The target is a galactosyltransferase C-terminal domain-containing protein.

Target sequence: MRLSNTTFIVPLRIETDDRLRNVIVSSIYLLDNTDCQIIIKESDKTSVFAEKALPQIRECVGDKADRLTHVFEENQEEYFHRTRLLNDMVMMTTTDVVVNYDCDILLPLESYVTSEEKITSGDCDVVYPYGDGDWQFQIFATDELVSEFINGDYDLSILRKSSRVYDAKYGFCQFFSTKKYIEGGLENENFIAYGYEDDERYFRFHKLGYNVCRLDAHVYHMEHARTNNSWFTNPFIQNNKNLHDTLMEFDKAQLQEYYKNQDYLKTRKNN

Starting nanobody, numbered sequentially along the chain: DVQLVESGGGLVQPGGSLRLSCAASESISGINFLAWYRQGPGEQRELVAVIFDNGITIYADSVKGRFTISRDNAKNMVYLLMSNLRPEDTAVYYCNRGSYEPWGQGTQVTVSS

A model of the two together, with the target as the first chain:
Amino acid sequence: MRLSNTTFIVPLRIETDDRLRNVIVSSIYLLDNTDCQIIIKESDKTSVFAEKALPQIRECVGDKADRLTHVFEENQEEYFHRTRLLNDMVMMTTTDVVVNYDCDILLPLESYVTSEEKITSGDCDVVYPYGDGDWQFQIFATDELVSEFINGDYDLSILRKSSRVYDAKYGFCQFFSTKKYIEGGLENENFIAYGYEDDERYFRFHKLGYNVCRLDAHVYHMEHARTNNSWFTNPFIQNNKNLHDTLMEFDKAQLQEYYKNQDYLKTRKNN
Amino acid sequence: DVQLVESGGGLVQPGGSLRLSCAASESISGINFLAWYRQGPGEQRELVAVIFDNGITIYADSVKGRFTISRDNAKNMVYLLMSNLRPEDTAVYYCNRGSYEPWGQGTQVTVSS
Repeated sequence: MRLSNTTFIVPLRIETDDRLRNVIVSSIYLLDNTDCQIIIKESDKTSVFAEKALPQIRECVGDKADRLTHVFEENQEEYFHRTRLLNDMVMMTTTDVVVNYDCDILLPLESYVTSEEKITSGDCDVVYPYGDGDWQFQIFATDELVSEFINGDYDLSILRKSSRVYDAKYGFCQFFSTKKYIEGGLENENFIAYGYEDDERYFRFHKLGYNVCRLDAHVYHMEHARTNNSWFTNPFIQNNKNLHDTLMEFDKAQLQEYYKNQDYLKTRKNN
Repeated sequence: DVQLVESGGGLVQPGGSLRLSCAASESISGINFLAWYRQGPGEQRELVAVIFDNGITIYADSVKGRFTISRDNAKNMVYLLMSNLRPEDTAVYYCNRGSYEPWGQGTQVTVSS
């Protein structure tokens, strides 16, 4: 049973047709090729996923879609609070492995399997299932290319036909021991929208003494239109940068003290 | 751009107390944290204390138990109460939103017998 002890958690706001396409494709890929669980938490003024995404996923994968749990949170706020959504989903997870997962990415199937194995064996507490550096294939996806990929038995080289090599560092996807993710402070909810939360998390888990591993493998990233929630347009980006830079200056004891007293952790531990 | 102006430094004897003030040009209620830094003679600037908008405070080991950082959002002020001062606390003290430019003029604290 491939990935049967793994839950993918996906924070979602469908602001564009590209994002809708991407979440459909990544859900189909995971559900059809693995035995994983998926939790998608959608936070928006109105839900798009249930009406426009789930029927297409179910048509493609049938009863395998029963392993996807969709949760909708009505939220009138303009900015997407991905860290809080992720933490909420971790607390819903019953598997030993949980994956912070960007709906825009795909990995070679071997990378998912190897990452679960490294966590369950105790060799790693956190796995970045792609390399540092030129390990991204940035995919210029279209409906036609994606349809060819799915109908071509999920051959990732099909997606590479319209791609470029690009830098990869700390984002996209991370495998965690569920227990260690909670112990290590989850996602830091003081980061708003996108930017620097991924860098801080990488630094934090290393400094706290967790075994953070990385695979020599590619990540396939499907392009999407940018919104106010992207790093480039995020009005909170300077606050995020300042927070990140300050936390990076902390020693282990200071960092432990900072996380020990966070309300977002206390609230979840009491439940 | 929030302007931050430090004040309250001076000459004090070892074991003495001093309160530094950081006045902001506009509301600090939207600022996620503020911090005090110091730079001693011939030294690099170092973090002294941080106060976050959720009330959490973090101190450098060298000052923990002796210094207290606080903020008053209504007055747009951040304070550093320094107690049991030592000669090694002698430095120019700066208030900022992180370790980056621009820095203010700072306020000189000199601990000498």

All structures and outcomes here are computed, and none has been confirmed by experiment.

## Candidate 1

Is predicted binding worse or better with Ile56Leu, in the binder's CDR2?

Result: Better. Ile56 packs against the target's Tyr258, Asn261 and Gln262. Leu56 keeps Tyr258 and Asn261, while the binder's Tyr100 picks up target Gln238. Leucine is similarly hydrophobic but branches farther from the backbone, and may fit more comfortably, though the contacts alone do not explain the gain. This becomes the incumbent.

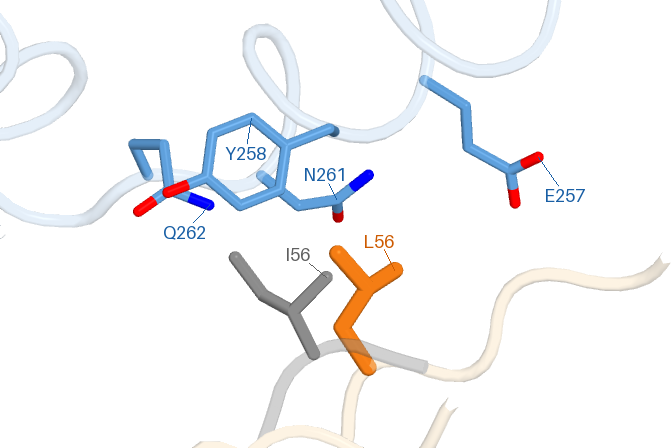
Ile56Leu beside target Tyr258, Asn261 and Gln262, with the old side chain gray, the new one orange and target residues blue. The close-ups each come from a single predicted structure, whose polar contacts are dashed; the text counts only contacts that most of the models share.

## Candidate 2

Does the variant with Leu56Ser in CDR2 and Gly98Val in CDR3 bind less or more avidly than the incumbent?

Result: Far less avidly, by prediction. The binder adopts another pose. Ser56 gives up leucine's packing and only grazes target Gln254. Whereas Gly98 just brushes target Thr246, Val98 packs against Thr246 and Tyr258 and makes a backbone hydrogen bond to Tyr258. Lost hydrophobic bulk or added crowding could be responsible. Neither replacement is kept.

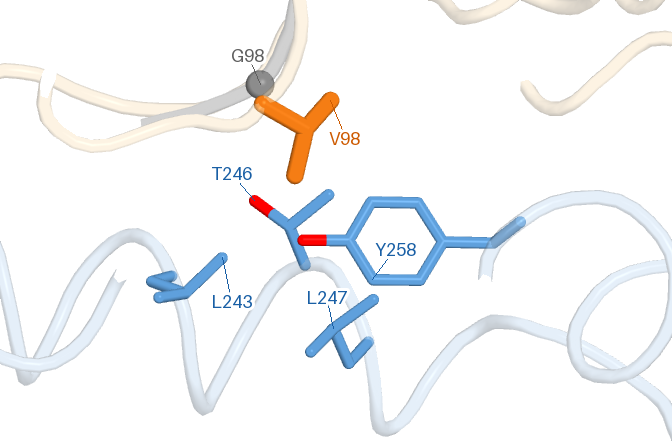
Gly98Val with target Leu243, Thr246, Leu247 and Tyr258, the two binders superposed.

## Candidate 3

How would you characterise binding with Leu56Asn and Ile58Leu, both in CDR2?

Result: Predicted binding is severely impaired. In the incumbent, Leu56 rests on target Tyr258 and Asn261, and Ile58 on Phe250, Gln254 and Glu257. The candidate has no reliable pose. Making one side chain polar while reshaping its neighbour may disrupt their shared packing. The incumbent stands.

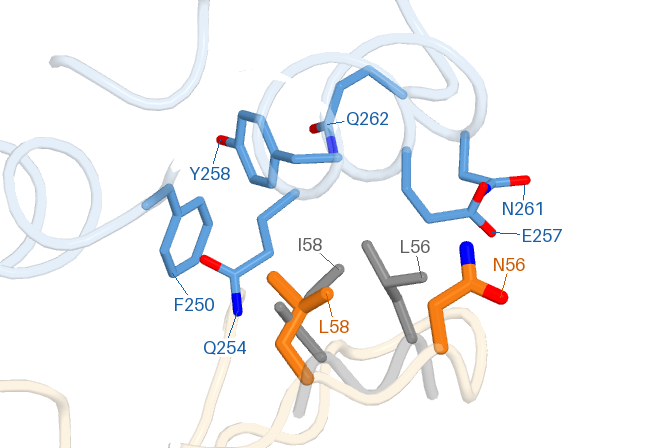
Leu56Asn and Ile58Leu near target Phe250, Gln254, Tyr258 and Asn261.

## Candidate 4

Does binding drop with Phe33Tyr in CDR1 and Tyr59Asp in CDR2?

Result: Yes, it is predicted to drop sharply, with no dependable pose. The binder's Phe33 lies against target Asn242, Leu243 and Thr246, where an added hydroxyl might lack room. Tyr59 hydrogen-bonds to target Gln254 through its backbone, which aspartate could also do, but the extra negative charge may be unwelcome near this acidic surface. Both replacements are discarded.

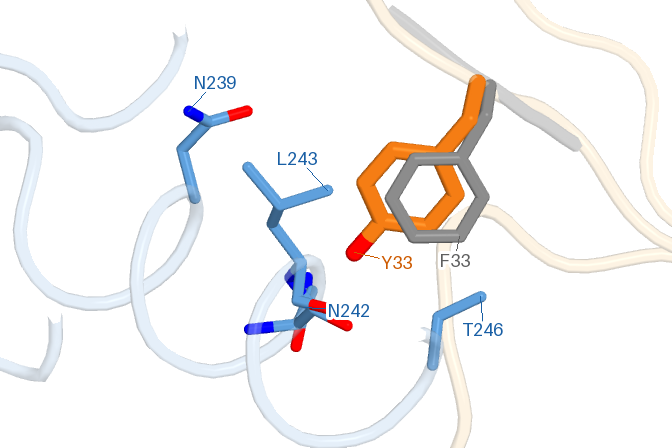
Phe33Tyr among target Asn239, Asn242, Leu243 and Thr246.

## Candidate 5

Would you keep or drop the variant with Phe52Gly in CDR2 and Gly98Ala in CDR3?

Result: Drop it; predicted binding suffers greatly. Glycine removes the ring that Phe52 sets against target Phe250 and Tyr258, and alanine adds a methyl where Gly98 skims Thr246. No trustworthy pose emerges. Losing the aromatic packing is a plausible cause, but the replacements are not tested separately.

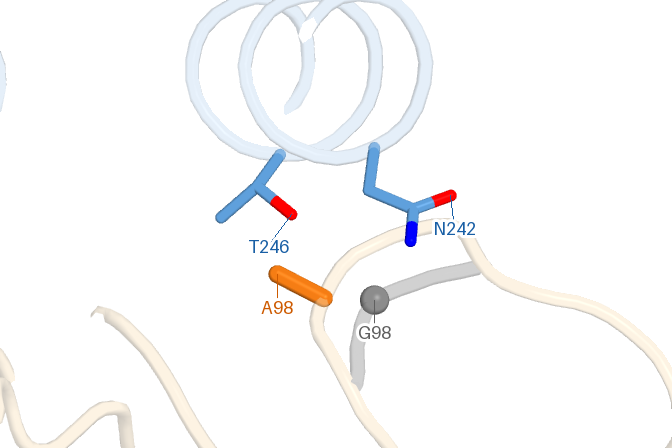
Gly98Ala near target Asn242 and Thr246, overlaid on the incumbent's pose.

## Candidate 6

Is binding worse or better with Asn54Asp and Leu56Asp, both in CDR2?

Result: Much worse, as modelled, and the pose changes. Asn54 hydrogen-bonds to the backbone of target Asn261, whereas Asp54, lacking the amide donor, finds no lasting contact. Asp56 leaves Tyr258 and Asn261 and hardly reaches Gln254. Carboxylates are costly to bury and may also be repelled by target Glu257. The incumbent remains.

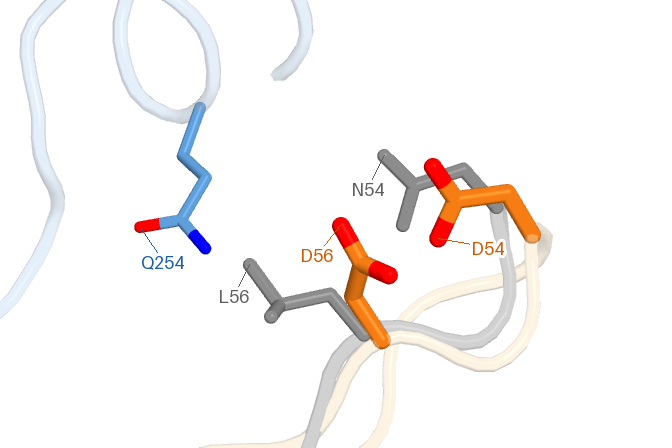
Asn54Asp and Leu56Asp with target Gln254, the two binders superposed.

## Candidate 7

Does the variant with Phe33Tyr in CDR1 and Val50Leu in CDR2 bind less or more avidly?

Result: Far less avidly, the prediction says, and it cannot be placed with confidence. Both replacements enlarge side chains already touching the target: Phe33 at Asn242, Leu243 and Thr246, and Val50 at Phe250. Crowding is a reasonable guess. Tyr33 recurs from candidate 4, which makes it suspect without isolating it. Neither is carried forward.

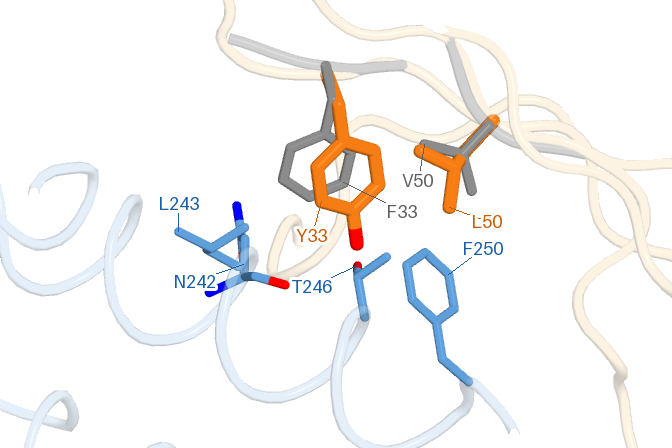
Phe33Tyr and Val50Leu near target Asn242, Leu243, Thr246 and Phe250, overlaid on the incumbent's pose.

## Candidate 8

How would you characterise binding with Leu56His in CDR2?

Result: Heavily impaired, by prediction. Leu56's packing on target Tyr258 and Asn261 gives way to an uncertain pose. Here a single replacement is responsible. Histidine is flat and polar, so the site appears to prefer an aliphatic side chain, consistent with the serine, asparagine and aspartate candidates. Leu56 stays.

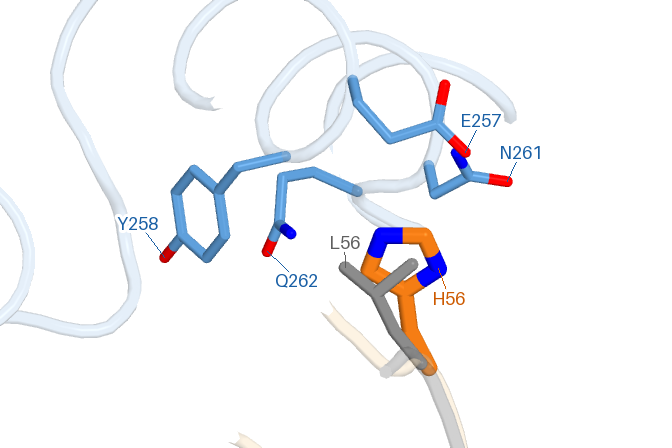
Leu56His beside target Glu257, Tyr258, Asn261 and Gln262.

## Candidate 9

Does binding drop with Tyr100Arg in CDR3?

Result: No, predicted binding holds roughly steady. Tyr100 packs against target Gln238 and Asn242, and Arg100 retains only Asn242. This polar stretch of helix seems not to require an aromatic partner. With no clear gain, the incumbent keeps its place.

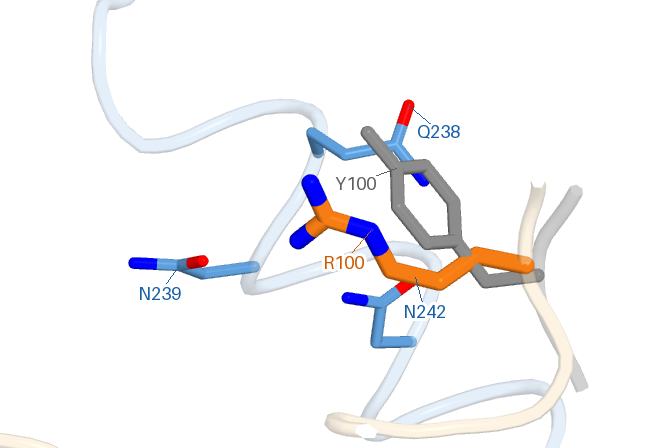
Tyr100Arg beside target Gln238, Asn239 and Asn242.

## Candidate 10

Would you keep or drop the variant with Phe33Trp in CDR1 and Phe52Leu in CDR2?

Result: Drop it; computed binding suffers badly, and no convincing pose is found. Tryptophan may be too bulky for Phe33's place against target Asn242, Leu243 and Thr246. Leucine stays hydrophobic but lacks the flat face Phe52 offers to Phe250 and Tyr258. Either could account for the loss.

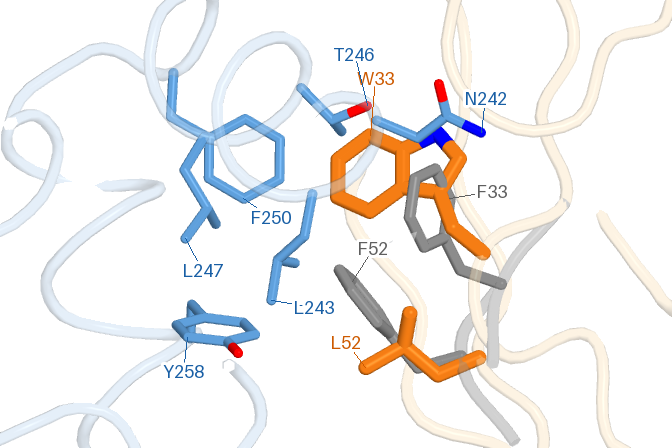
Phe33Trp and Phe52Leu near target Leu243, Thr246, Phe250 and Tyr258, overlaid on the incumbent's pose.

## Candidate 11

Is binding worse or better with Leu56Arg in CDR2 and Ser99Asp in CDR3?

Result: Far worse in the prediction. The binder docks differently, with Arg56 trading leucine's packing for a salt bridge to target Asp251. Ser99 lightly touches target Asp245, Thr246 and Glu249, but Asp99 ends up against Asn190, perhaps repelled by those acids. The salt bridge does not rescue the candidate, and the incumbent stands.

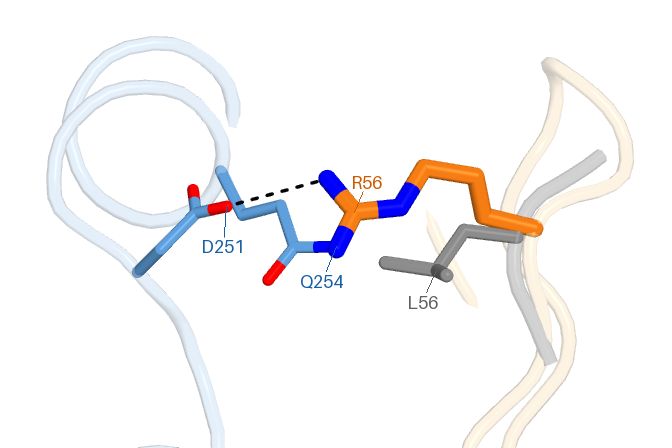
Leu56Arg with target Asp251 and Gln254, the two binders superposed.

## Candidate 12

Does the variant with Tyr100Lys and Glu101Arg, both in CDR3, bind less or more avidly?

Result: More avidly, as predicted by the model. Lys100 packs on target Asp245 in place of tyrosine's Gln238 and Asn242. Glu101 has no stable contact, but Arg101 takes over that packing and hydrogen-bonds to Gln238. The binder also gains hydrogen bonds from Gly30's backbone to target Asn239 and from Ser99 to Glu249. A more positive loop probably suits this helix and its acidic residues, though neither replacement can take sole credit. Both join Leu56 in the new incumbent.

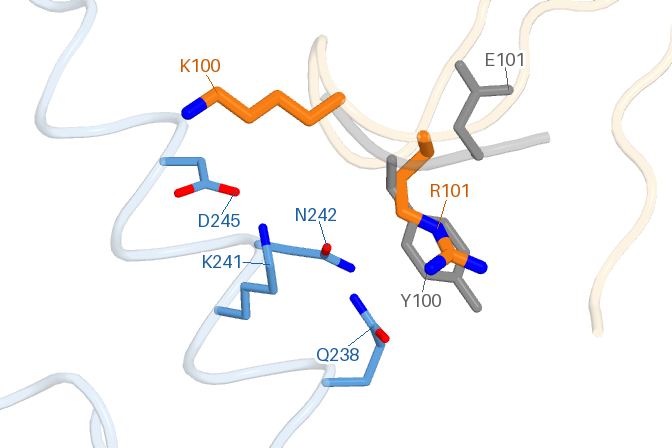
Tyr100Lys and Glu101Arg beside target Gln238, Lys241, Asn242 and Asp245.

## Candidate 13

How would you characterise binding with Ile58Leu alone, in CDR2?

Result: Predicted binding is impaired. Leu58 keeps isoleucine's packing on target Phe250, Glu257 and Tyr258 but loses Gln254. The binder's Val50 and Phe52 also part from Phe250, and Tyr59 loses its backbone hydrogen bond to Gln254. Isoleucine's shape seems to help seat its neighbours, so Ile58 stays. The loss is milder than in candidate 3, hinting that Asn56 contributes there, although the CDR3 sequences differ.

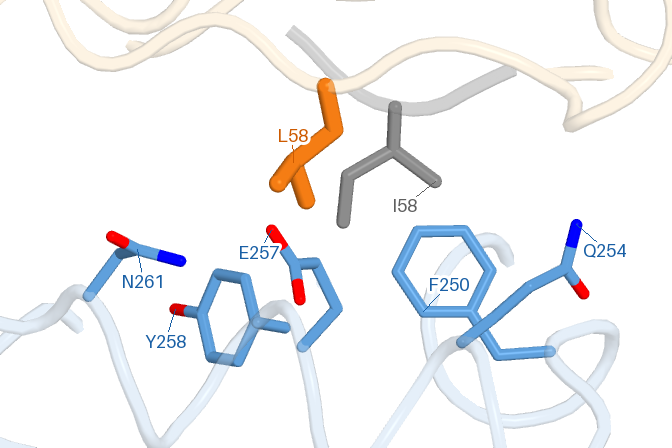
Ile58Leu among target Phe250, Gln254, Glu257 and Tyr258.

## Candidate 14

Does binding drop with Leu56Gln in CDR2 and Lys100Asn in CDR3?

Result: Yes, it is predicted to drop steeply. Gln56 still packs on target Tyr258, loses Asn261, and hydrogen-bonds to Gln262 and the backbones of Glu257 and Tyr258. Asn100 hydrogen-bonds to target Asp245, where lysine packs, and lies against Lys241. Meanwhile the binder's Arg101 loses its hydrogen bond to Gln238. The new polar contacts may not repay the loss of a hydrophobic side chain and a positive charge. Neither replacement is kept.

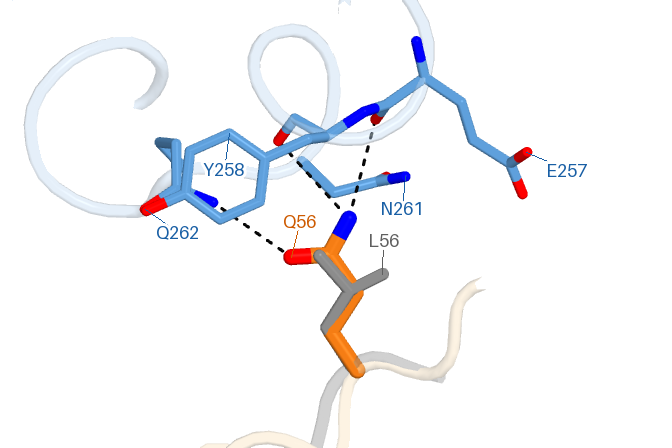
Leu56Gln beside target Glu257, Tyr258, Asn261 and Gln262.

## What the predictions favor

The best design is candidate 12, carrying Ile56Leu, Tyr100Lys and Glu101Arg. Its modelled interface is confident, and it is predicted to bind far better than the starting nanobody.

Final sequence: DVQLVESGGGLVQPGGSLRLSCAASESISGINFLAWYRQGPGEQRELVAVIFDNGLTIYADSVKGRFTISRDNAKNMVYLLMSNLRPEDTAVYYCNRGSKRPWGQGTQVTVSS

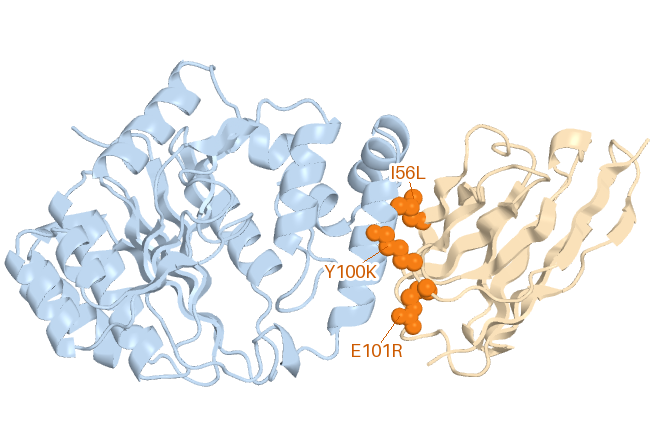
The final complex, with the target pale blue, the binder pale orange and side chains that differ from the start as orange spheres.

Around the target's loop residue Phe250 and helical Tyr258, the predictions favor closely fitted hydrophobic side chains: the binder's Leu47, Val50, Phe52, Leu56 and Ile58. Branching matters, with leucine preferred at 56 and isoleucine at 58. The binder's Phe33 covers target Asn242, Leu243 and Thr246. The case for keeping Phe33, Val50, Phe52 and Gly98 rests only on paired replacements.

Along the target helix from Gln238 to Glu249, the predictions favor hydrogen bonding and positive charge. The binder's Gly30, Asn32 and Arg97 engage target Asn239, Ser99 reaches Glu249, and Lys100 and Arg101 meet Asp245 and Gln238 respectively. Elsewhere, the binder's framework Lys64 forms a salt bridge with target Glu257, while its Asp61 sits near the like-charged Asp251; neither position is varied.

The predictions argue against polar or charged side chains at binder position 56, even ones that add hydrogen bonds or a salt bridge. More tentatively, they argue against larger rings at 33, losing the ring at 52, added bulk at 50 or 98, and new aspartates facing this acidic surface.